# Lab notebook: a minibinder against a decarboxylase-like protein

Target: carboxymuconolactone decarboxylase-like domain-containing protein, from *Sphingomonas gei*.

Target sequence: MTRWSRKAANMPNGCRRPAWRPACASLPICATASCARSAFPRRRAPRCAGSATNFERSSNQGSNMVLKTEDPAFQAGRELRRQMFGEASIERLDAADDFNEPLENYVTSAVFGETWTRPGLTLRERCLITVAISAALNRQIPLKRMVKCAITNGATKEDIRETLLQTTMYIGVAGGVESWGLAAEALKEIDAY

Starting binder, the first reference: MSMRELISEAQKLIQEVKESGEADEEAFEELFDELEDLYKKVKNEEKRLVLENYLLQLYKLYF

Predicted starting complex, target first:
Amino acid sequence: MTRWSRKAANMPNGCRRPAWRPACASLPICATASCARSAFPRRRAPRCAGSATNFERSSNQGSNMVLKTEDPAFQAGRELRRQMFGEASIERLDAADDFNEPLENYVTSAVFGETWTRPGLTLRERCLITVAISAALNRQIPLKRMVKCAITNGATKEDIRETLLQTTMYIGVAGGVESWGLAAEALKEIDAY
Amino acid sequence: MSMRELISEAQKLIQEVKESGEADEEAFEELFDELEDLYKKVKNEEKRLVLENYLLQLYKLYF
Repeated sequence: MTRWSRKAANMPNGCRRPAWRPACASLPICATASCARSAFPRRRAPRCAGSATNFERSSNQGSNMVLKTEDPAFQAGRELRRQMFGEASIERLDAADDFNEPLENYVTSAVFGETWTRPGLTLRERCLITVAISAALNRQIPLKRMVKCAITNGATKEDIRETLLQTTMYIGVAGGVESWGLAAEALKEIDAY
Repeated sequence: MSMRELISEAQKLIQEVKESGEADEEAFEELFDELEDLYKKVKNEEKRLVLENYLLQLYKLYF
């Protein structure tokens, strides 16, 4: 129910809502909202429609930048990376060199654009699963990053604790105990502990 | 209010809206203003990302 949003719009002192709307529009994740899509000037699609070389040809193999620009999975993945990990993640993607570009493209399109966008699990649930996998594989940097990402996507401190408890029961205390310290460290780094 | 406390209150408010479909508008306005004020002061990128996502999530409940 969104009833409360209309009540604030009626106030003569609407300075709160007008004042922060520009800030919301400038937020990286606001750019992926439907309103942000309608506000962007669309490129004319005559290049896609008028070109004799449609995407079907895969003969545009020398035009990878054009394919990524028009690839819905890549665009969705790029926007999700921004929402989950911030502009720094996008800067890394955009700055990828020849060695890293195939990995960055695959991660962006297949992992984030196609898997993380699926409706069967929420982003919160996917984050918690990934925390468990990272803990089980003893991947310390991914573990800390995904704990923070889980909080960003609505997980509570208790959700993190329960995830680690569940994981520890199946990998053993010796395998799991370090992950508890790393998770607490990650939560403290964003003042969520 | 600390960031931890603001996050906790945001989580509670979001859950209440999901369960009941209703929200305390005064609580929403106070929380949103405090989160926005904190967001303007905080420099750490990871903290800013957390705050930004909660602000957007609360904004979407506005609709």

Every structure and every statement about binding in this notebook is inferred by computation; none of it is an experimental observation.

## The three helices and the target's N-terminal segment

The first mutant carries four changes in the binder: glutamate 25 to lysine, glutamate 36 to leucine, leucine 56 to alanine and tyrosine 62 to threonine. Its predicted binding is judged about equivalent to the starting design, which stays the reference. On helix 2, Lys25 gains a backbone hydrogen bond with the target's Thr2 and touches Trp4, while residue 36 has no steady contact before or after. On helix 3, Ala56 still rests on the target's Ile29. Thr62 gives up Tyr62's hydrogen bond to Arg17 and meets Pro18 and Trp20 instead. Gains and losses may roughly cancel as the pose shifts.

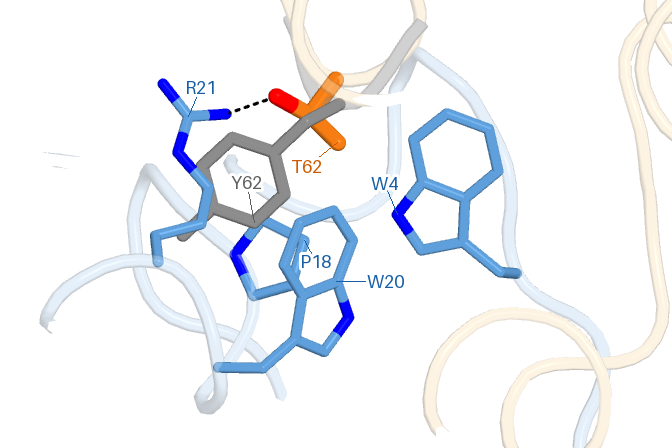
Tyrosine 62 to threonine, with the old side chain in gray, the new one in orange and the target's Trp4, Pro18, Trp20 and Arg21 in blue; the old binder is laid onto the new pose. Each close-up shows one of several predicted models, with close polar atoms joined by dashes; the text counts only contacts that most of the models share.

The second mutant combines isoleucine 7 to glutamate, phenylalanine 32 to proline, leucine 49 to phenylalanine and glutamate 52 to aspartate. According to the prediction, these changes make the binder far worse at holding the target, and the reference stays. In the reference, Ile7 lies near the target's Ile190 and Ala192, Phe32 covers Trp20, Leu49 covers Phe85 and Gly86, and Glu52 touches Pro28 and Ile29. The mutant has no pose reliable enough to read new contacts from. Proline tends to break helices, so Pro32 may contribute, but the four changes cannot be separated.

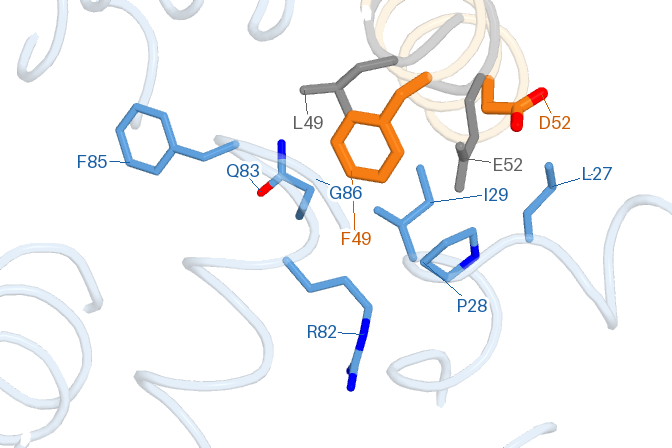
Leucine 49 to phenylalanine and glutamate 52 to aspartate, near the target's Leu27, Pro28, Ile29, Arg82, Gln83, Phe85 and Gly86, with the mutant laid onto the earlier pose.

Phenylalanine 32 to histidine plus leucine 56 to arginine, and predicted binding to the target. Direction: none, so the reference stays. His32, on helix 2, loses Phe32's contact with the target's Trp20. Arg56, on helix 3, leaves Ile29 and lies against Trp20 instead, joined there by the binder's Leu55. Glu52 drops its contacts with Pro28 and Ile29. One side chain may be standing in for another at Trp20, which would fit the level result.

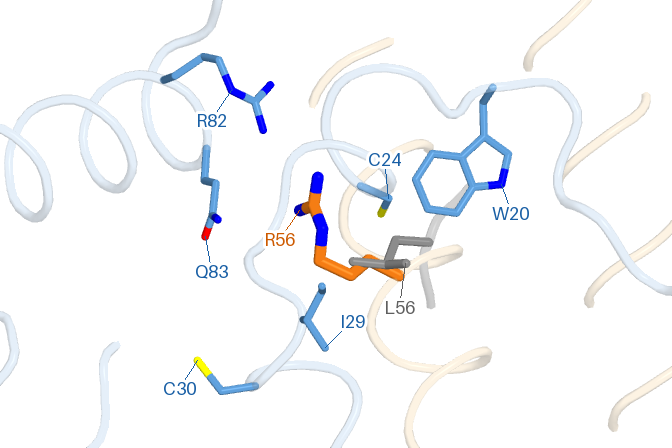
Leucine 56 to arginine, with the target's Trp20, Cys24, Ile29, Cys30, Arg82 and Gln83.

## Helix 3, from Leu49 to the C-terminus

The leucine 49 to tryptophan mutant is compared with the reference, and its predicted binding is judged worse. The reference stays. Leu49 sits midway along helix 3, against the target's Phe85 and Gly86. Trp49 keeps both and adds Pro28, Arg82 and Gln83, and Gln57 gains a hydrogen bond to the backbone of Thr152. More contacts, then, but a weaker prediction. The contacts don't explain it; tryptophan's bulk may cost more in the shifted pose than it returns.

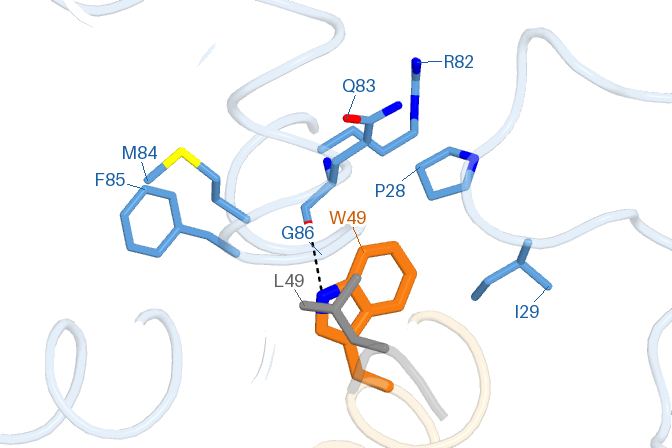
Leucine 49 to tryptophan, with the target's Pro28, Arg82, Gln83, Met84, Phe85 and Gly86.

According to the prediction, glutamine 57 to methionine makes the binder better at holding the target, and this mutant becomes the reference. Gln57, on helix 3, has no steady contact with the target. Met57 lies against the target's Asn153 and Gly154, and the neighboring Tyr54 now also touches Ile151. Being the only change, it can be linked directly to the gain. A plausible reason is that methionine's long, apolar side chain buries more readily than glutamine's polar one.

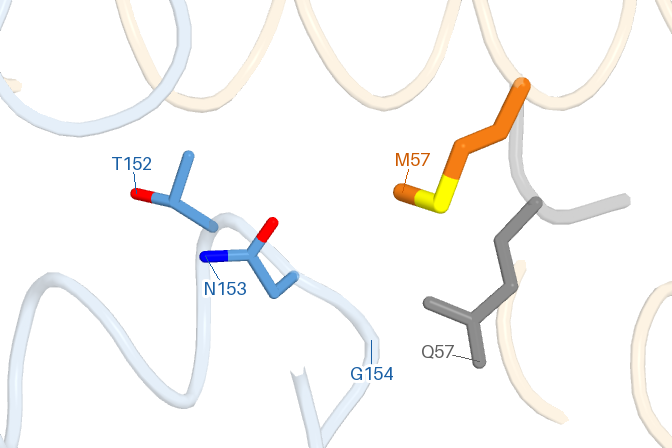
Glutamine 57 to methionine, with the target's Thr152, Asn153 and Gly154.

Tyrosine 62 to valine plus phenylalanine 63 to glutamine, and predicted binding to the target. Direction: upward, so this mutant becomes the reference. Both residues sit at the binder's C-terminal end. Tyr62 lies on the target's Trp20 beforehand; Val62 rests on Leu27, an apolar pairing. Phe63 touches Arg16, whereas Gln63 only comes near Arg21. The listed contacts are no richer than before, so they don't account for the gain, and the two changes share it.

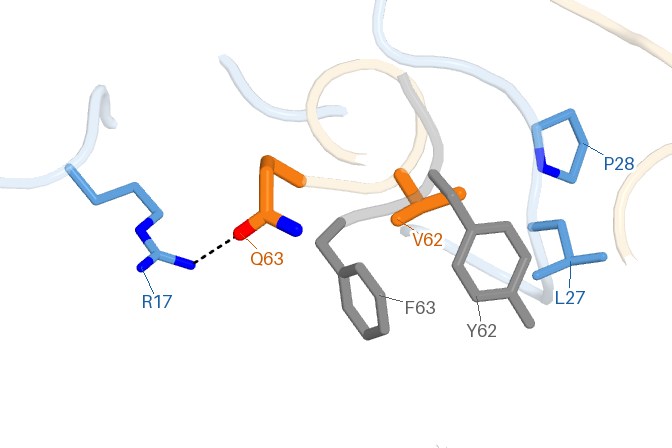
Tyrosine 62 to valine and phenylalanine 63 to glutamine, with the target's Arg17, Leu27 and Pro28; the old binder is laid onto the new pose.

## Gln11, the Ala155 loop and the surrounding helices

The glutamine 11 to tyrosine mutant is compared with the reference, and its predicted binding is judged far worse. The reference stays. Gln11, on helix 1, makes a side-chain hydrogen bond to the backbone of the target's Ala155 and touches Thr156. Tyr11 keeps only the Thr156 contact. Met3, Leu49 and Val50 pick up new contacts, but Val50 leaves Ile190 and Tyr54 leaves Ile151. Losing the Ala155 hydrogen bond is a likely part of the cost.

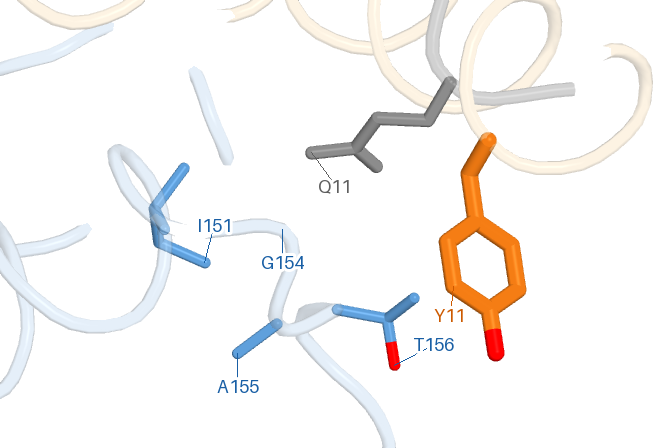
Glutamine 11 to tyrosine, with the target's Ile151, Gly154, Ala155 and Thr156.

This mutant has glycine 21 to tryptophan, tyrosine 54 to leucine, leucine 55 to methionine and valine 62 to isoleucine. According to the prediction, it is far worse at holding the target, and the reference stays. Gly21, in the loop after helix 1, and Leu55 have no steady target contact in the reference. Tyr54 has a hydrogen bond to the backbone of the target's Ile151 and touches Ile151 and Gly154; Val62 lies on Leu27. No dependable pose shows what replaces these. Leucine cannot make Tyr54's side-chain hydrogen bond, which may matter, though the changes are not isolated.

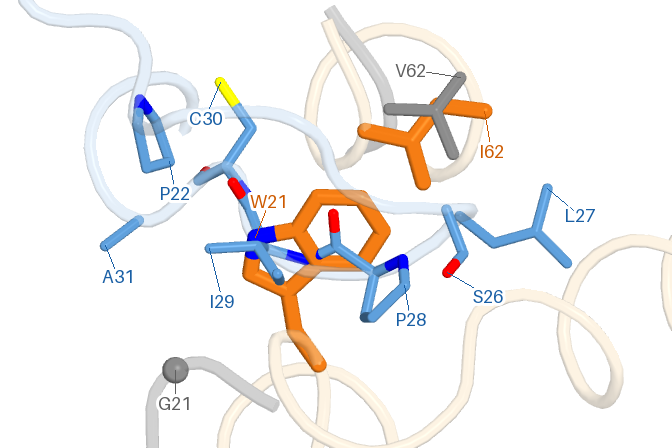
Valine 62 to isoleucine and glycine 21 to tryptophan, near the target's Pro22, Ser26, Leu27, Pro28, Ile29, Cys30 and Ala31, with the mutant laid onto the earlier pose.

Leucine 56 to arginine, now alone, and predicted binding to the target. Direction: none, and the reference stays. Leu56 has no steady target contact in this reference. Arg56 reaches the target's Ile29 and Gln83, while Tyr39 gains Leu27 and Val62 gains Trp20. The extra contacts bring no predicted benefit; a charged side chain laid on apolar Ile29 may gain little.

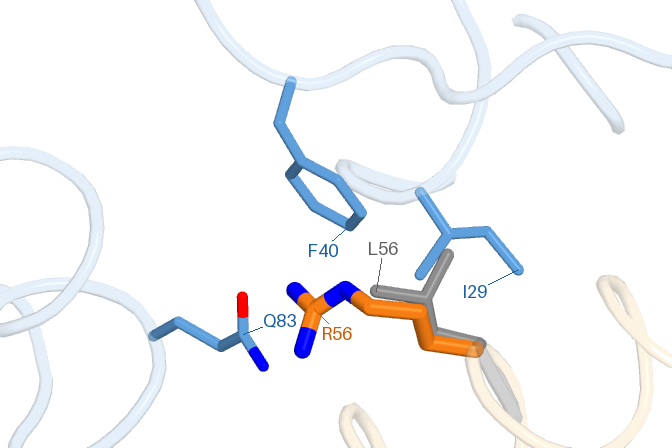
Leucine 56 to arginine, with the target's Ile29, Phe40 and Gln83; the old binder is laid onto the new pose.

The mutant with glutamine 11 to tyrosine and valine 50 to isoleucine is compared with the reference, and its predicted binding is judged far worse. The reference stays. Ile50, on helix 3, keeps Val50's contact with the target's Ile190 and adds Ile151 and Thr152. Glu22 also forms a salt bridge with Arg3. Tyr11 again lacks the hydrogen bond to Ala155. Since tyrosine 11 alone gives a similar drop, it probably dominates here, and the extra apolar contact at position 50 doesn't rescue it.

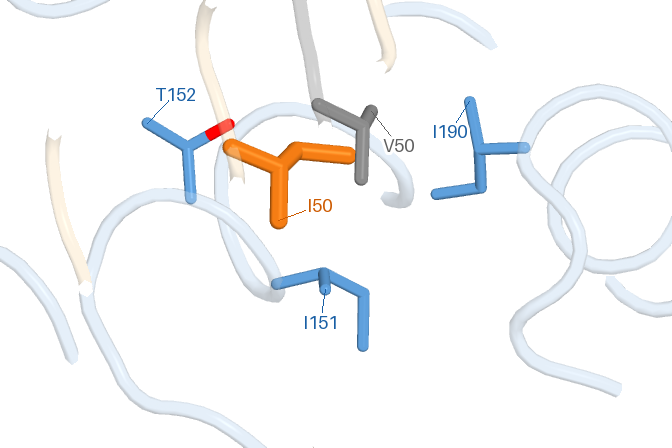
Valine 50 to isoleucine, with the target's Ile151, Thr152 and Ile190.

According to the prediction, aspartate 33 to tyrosine makes the binder no better or worse at holding the target, and the reference stays. Asp33, on helix 2, touches nothing steadily. Tyr33 forms a hydrogen bond to the target's Trp20 and lies against it, a reasonable aromatic pairing. Glu22 also gains a salt bridge with Arg3. The contacts look richer, yet they don't explain why the prediction stays level.

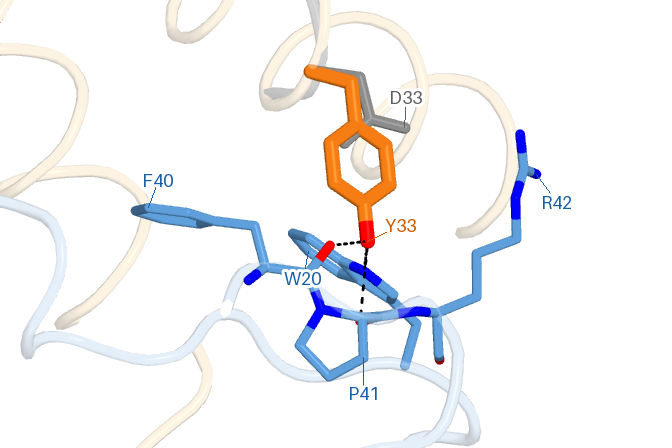
Aspartate 33 to tyrosine, with the target's Trp20, Phe40, Pro41 and Arg42; the old binder is laid onto the new pose.

Arginine 4 to alanine, glutamine 11 to tyrosine, phenylalanine 28 to tyrosine and leucine 61 to alanine, and predicted binding to the target. Direction: downward, by a large margin, so the reference stays. Ala4, on helix 1, keeps the backbone hydrogen bond with the target's Asp191 and the contact with Ala192, but loses Tyr193. Tyr28 moves from Leu27 to Trp20, and the backbone of Ala61 gains a hydrogen bond to Arg6. Tyr11 loses the Ala155 hydrogen bond once more, the likeliest common thread with the earlier tyrosine 11 mutants.

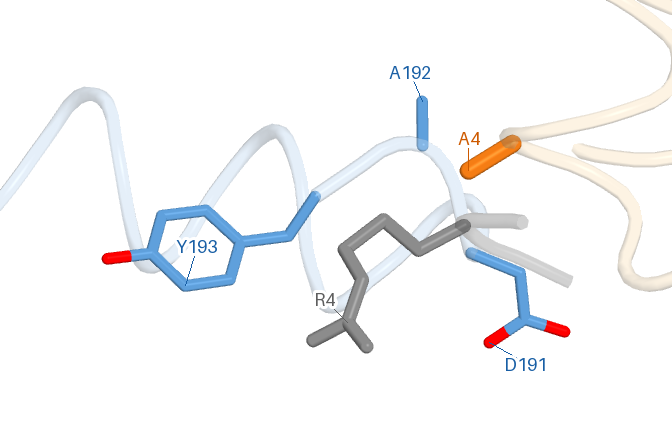
Arginine 4 to alanine, with the target's Asp191, Ala192 and Tyr193.

## The Lys148 and Phe85 patches

This mutant has glutamate 25 to asparagine, glutamate 46 to phenylalanine, leucine 49 to valine and glutamine 63 to arginine. Its predicted binding is judged far worse than the reference's, and the reference stays. Glu46, on helix 3, forms a salt bridge with the target's Lys148; Phe46 only brushes past Lys148 and Ile190. Asn25 gains Trp4, Val49 keeps Phe85 but not Gly86, and Arg63 has no steady contact. Losing the charge pairing at Lys148 may be costly, but four changes arrive together.

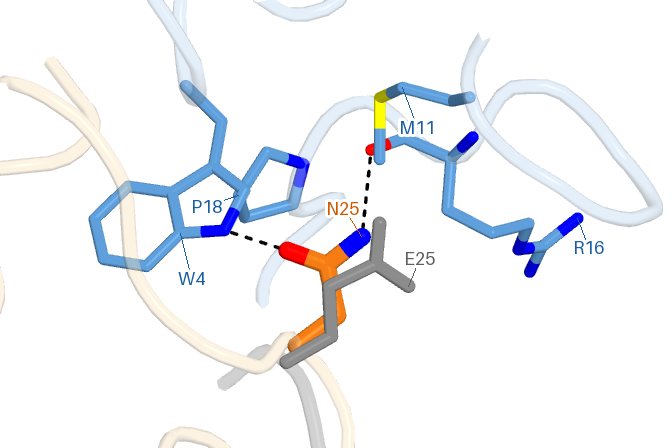
Glutamate 25 to asparagine, with the target's Trp4, Met11, Arg16 and Pro18; the old binder is laid onto the new pose.

Another mutant combines lysine 18 to glutamate, phenylalanine 28 to tyrosine, leucine 49 to valine and leucine 61 to alanine. According to the prediction, these changes make the binder better at holding the target, and the mutant becomes the reference. Tyr28 trades Leu27 for the target's Trp20 and Pro22, Val49 keeps Phe85, and the backbone of Ala61 bonds to Arg6. Glu18 has no steady contact itself, but Glu16 and Glu22 both form salt bridges with Arg3. The added negative charge may suit this arginine-rich end of the target, though the gain belongs to the set.

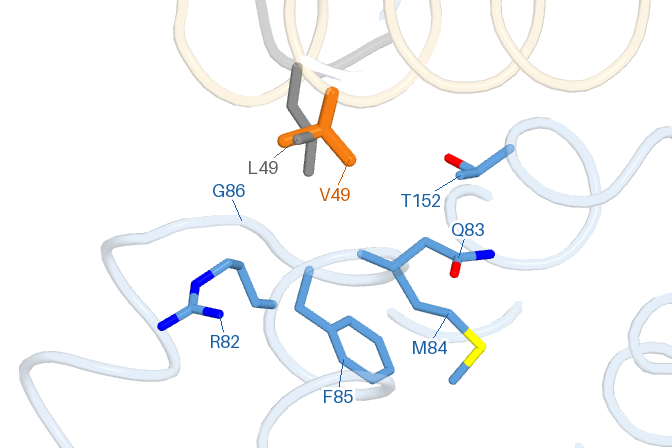
Leucine 49 to valine, with the target's Arg82, Gln83, Met84, Phe85, Gly86 and Thr152.

## Helix 1, the Arg3 strand and the neighboring turn

Glutamine 11 to histidine plus glutamate 26 to aspartate, and predicted binding to the target. Direction: downward, so the reference stays. His11 touches the target's Gly154 and Thr156 but lacks Gln11's hydrogen bond to the backbone of Ala155. Asp26, on helix 2, only comes near Thr2. Elsewhere, Phe32 loses Cys24, Glu36 loses Leu27, and Val50 swaps Ile190 for Thr152. The missing hydrogen bond is a plausible cause, but aspartate 26 is not ruled out.

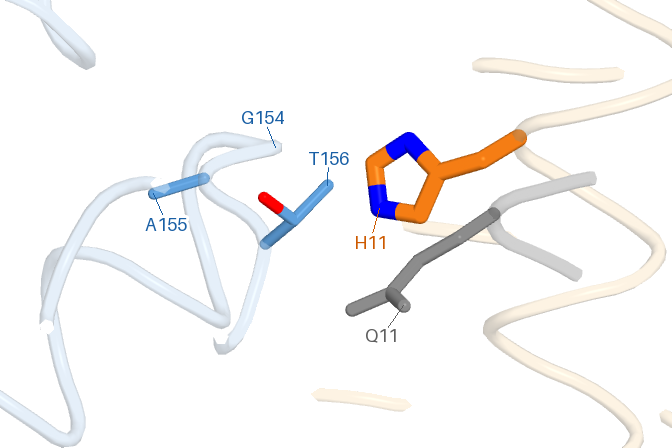
Glutamine 11 to histidine, with the target's Gly154, Ala155 and Thr156.

The mutant with aspartate 24 to lysine and leucine 55 to lysine is compared with the reference, and its predicted binding is judged worse. The reference stays. Asp24, in the binder's short strand, lies near the target's Thr2 and Arg3; Leu55, on helix 3, lies near Leu27 and Ile29. Neither lysine makes a steady contact, and Glu16's salt bridge with Arg3 disappears. A positive charge near Arg3 would be expected to repel it, though the two lysines cannot be told apart.

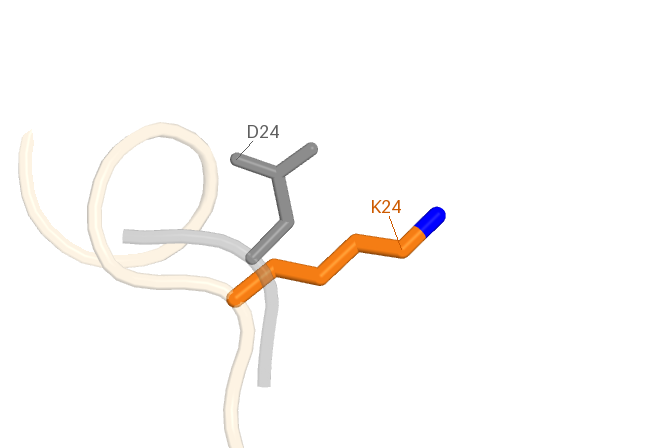
Aspartate 24 to lysine, with the old binder laid onto the new pose and no target residue close enough to be drawn.

This mutant has methionine 3 to asparagine, glutamate 22 to serine, aspartate 24 to tryptophan and asparagine 53 to glutamine. According to the prediction, it is far worse at holding the target, and the reference stays. In the reference, Met3 covers the target's Ile190 and Asp191, Glu22 pairs with Arg3 and touches Ser5, and Asn53 has a hydrogen bond to the backbone of Gln83. The mutant's pose is too uncertain to read. Uncharged Ser22 cannot form the salt bridge with Arg3, one possible cause among four.

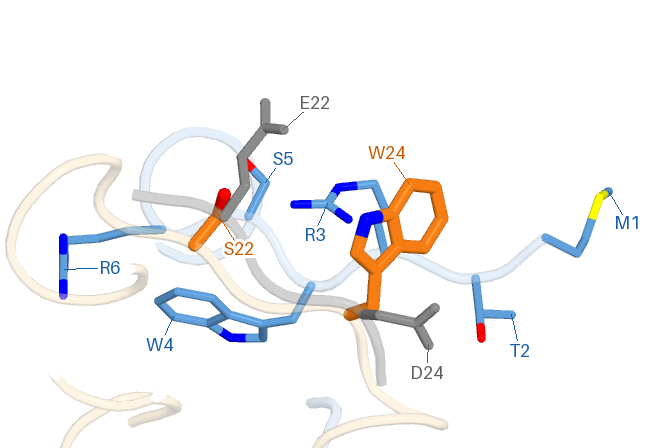
Aspartate 24 to tryptophan and glutamate 22 to serine, near the target's Met1, Thr2, Arg3, Trp4, Ser5 and Arg6, with the mutant laid onto the earlier pose.

Valine 17 to serine, and predicted binding to the target. Direction: downward, so the reference stays. Val17, on helix 1, lies against the target's Trp4; Ser17 makes no steady contact. Glu16 also loses its salt bridge with Arg3, and Glu22 its contact with Ser5, while Phe32 gains Trp20. As the only change, serine 17 can be tied to the decline, probably because a small polar side chain is a poor partner for Trp4.

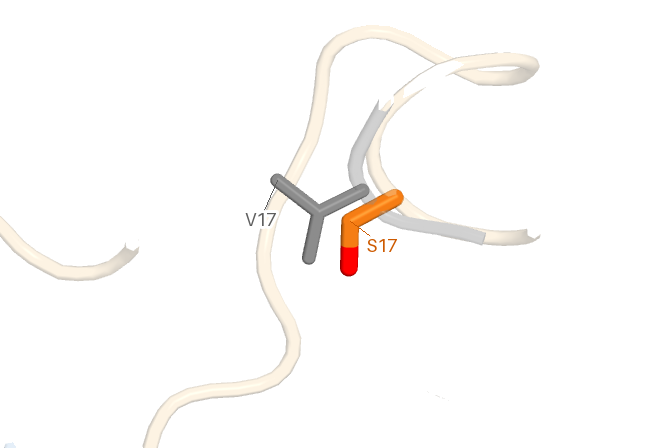
Valine 17 to serine, with the old binder laid onto the new pose and no target residue close enough to be drawn.

## What this target wants from a binder

The overall best is the mutant that brought in glutamate 18, tyrosine 28, valine 49 and alanine 61, on top of methionine 57, valine 62 and glutamine 63. It is predicted to bind far better than the starting design.

Final sequence: MSMRELISEAQKLIQEVEESGEADEEAYEELFDELEDLYKKVKNEEKRVVLENYLLMLYKAVQ

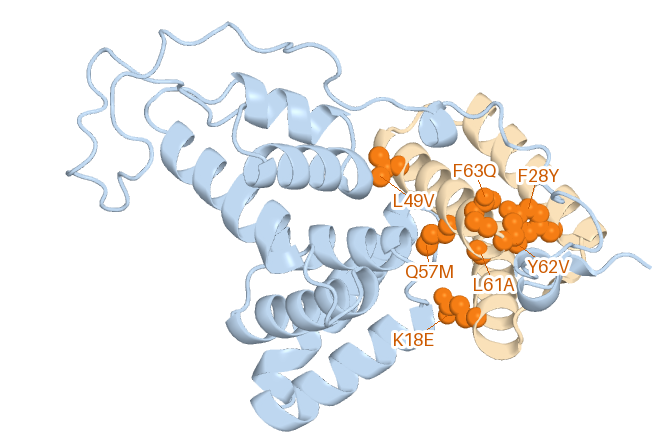
The whole final complex, with the target in pale blue, the binder in pale orange and the side chains that differ from the start as orange spheres.

The predictions favor keeping glutamine at position 11, where its side chain bonds to the backbone of the target's Ala155. Every mutant with tyrosine there falls far behind, and histidine, tested alongside another change, also does worse.

On helix 3, they favor methionine at 57, against Asn153 and Gly154, and a modest apolar side chain at 49, against Phe85. Leucine and valine both serve at 49; tryptophan alone does worse despite touching more. Position 56 is forgiving: arginine alone changes little.

Near the target's N-terminus, valine 17 suits Trp4 and serine does not. Acidic residues at 16 and 22 pair with Arg3, so added positive charge nearby looks unwise, though the lysine evidence comes from a double change. Glu46 opposite Lys148 also looks worth keeping, but its loss was seen only among other changes. The same caution applies to Met3, Tyr54 and Asn53.

The benefits of valine 62 with glutamine 63, and of the four changes that arrived together, belong to those sets. Finally, extra contacts alone are a poor guide: tryptophan 49, arginine 56 and tyrosine 33 all add them without any predicted gain.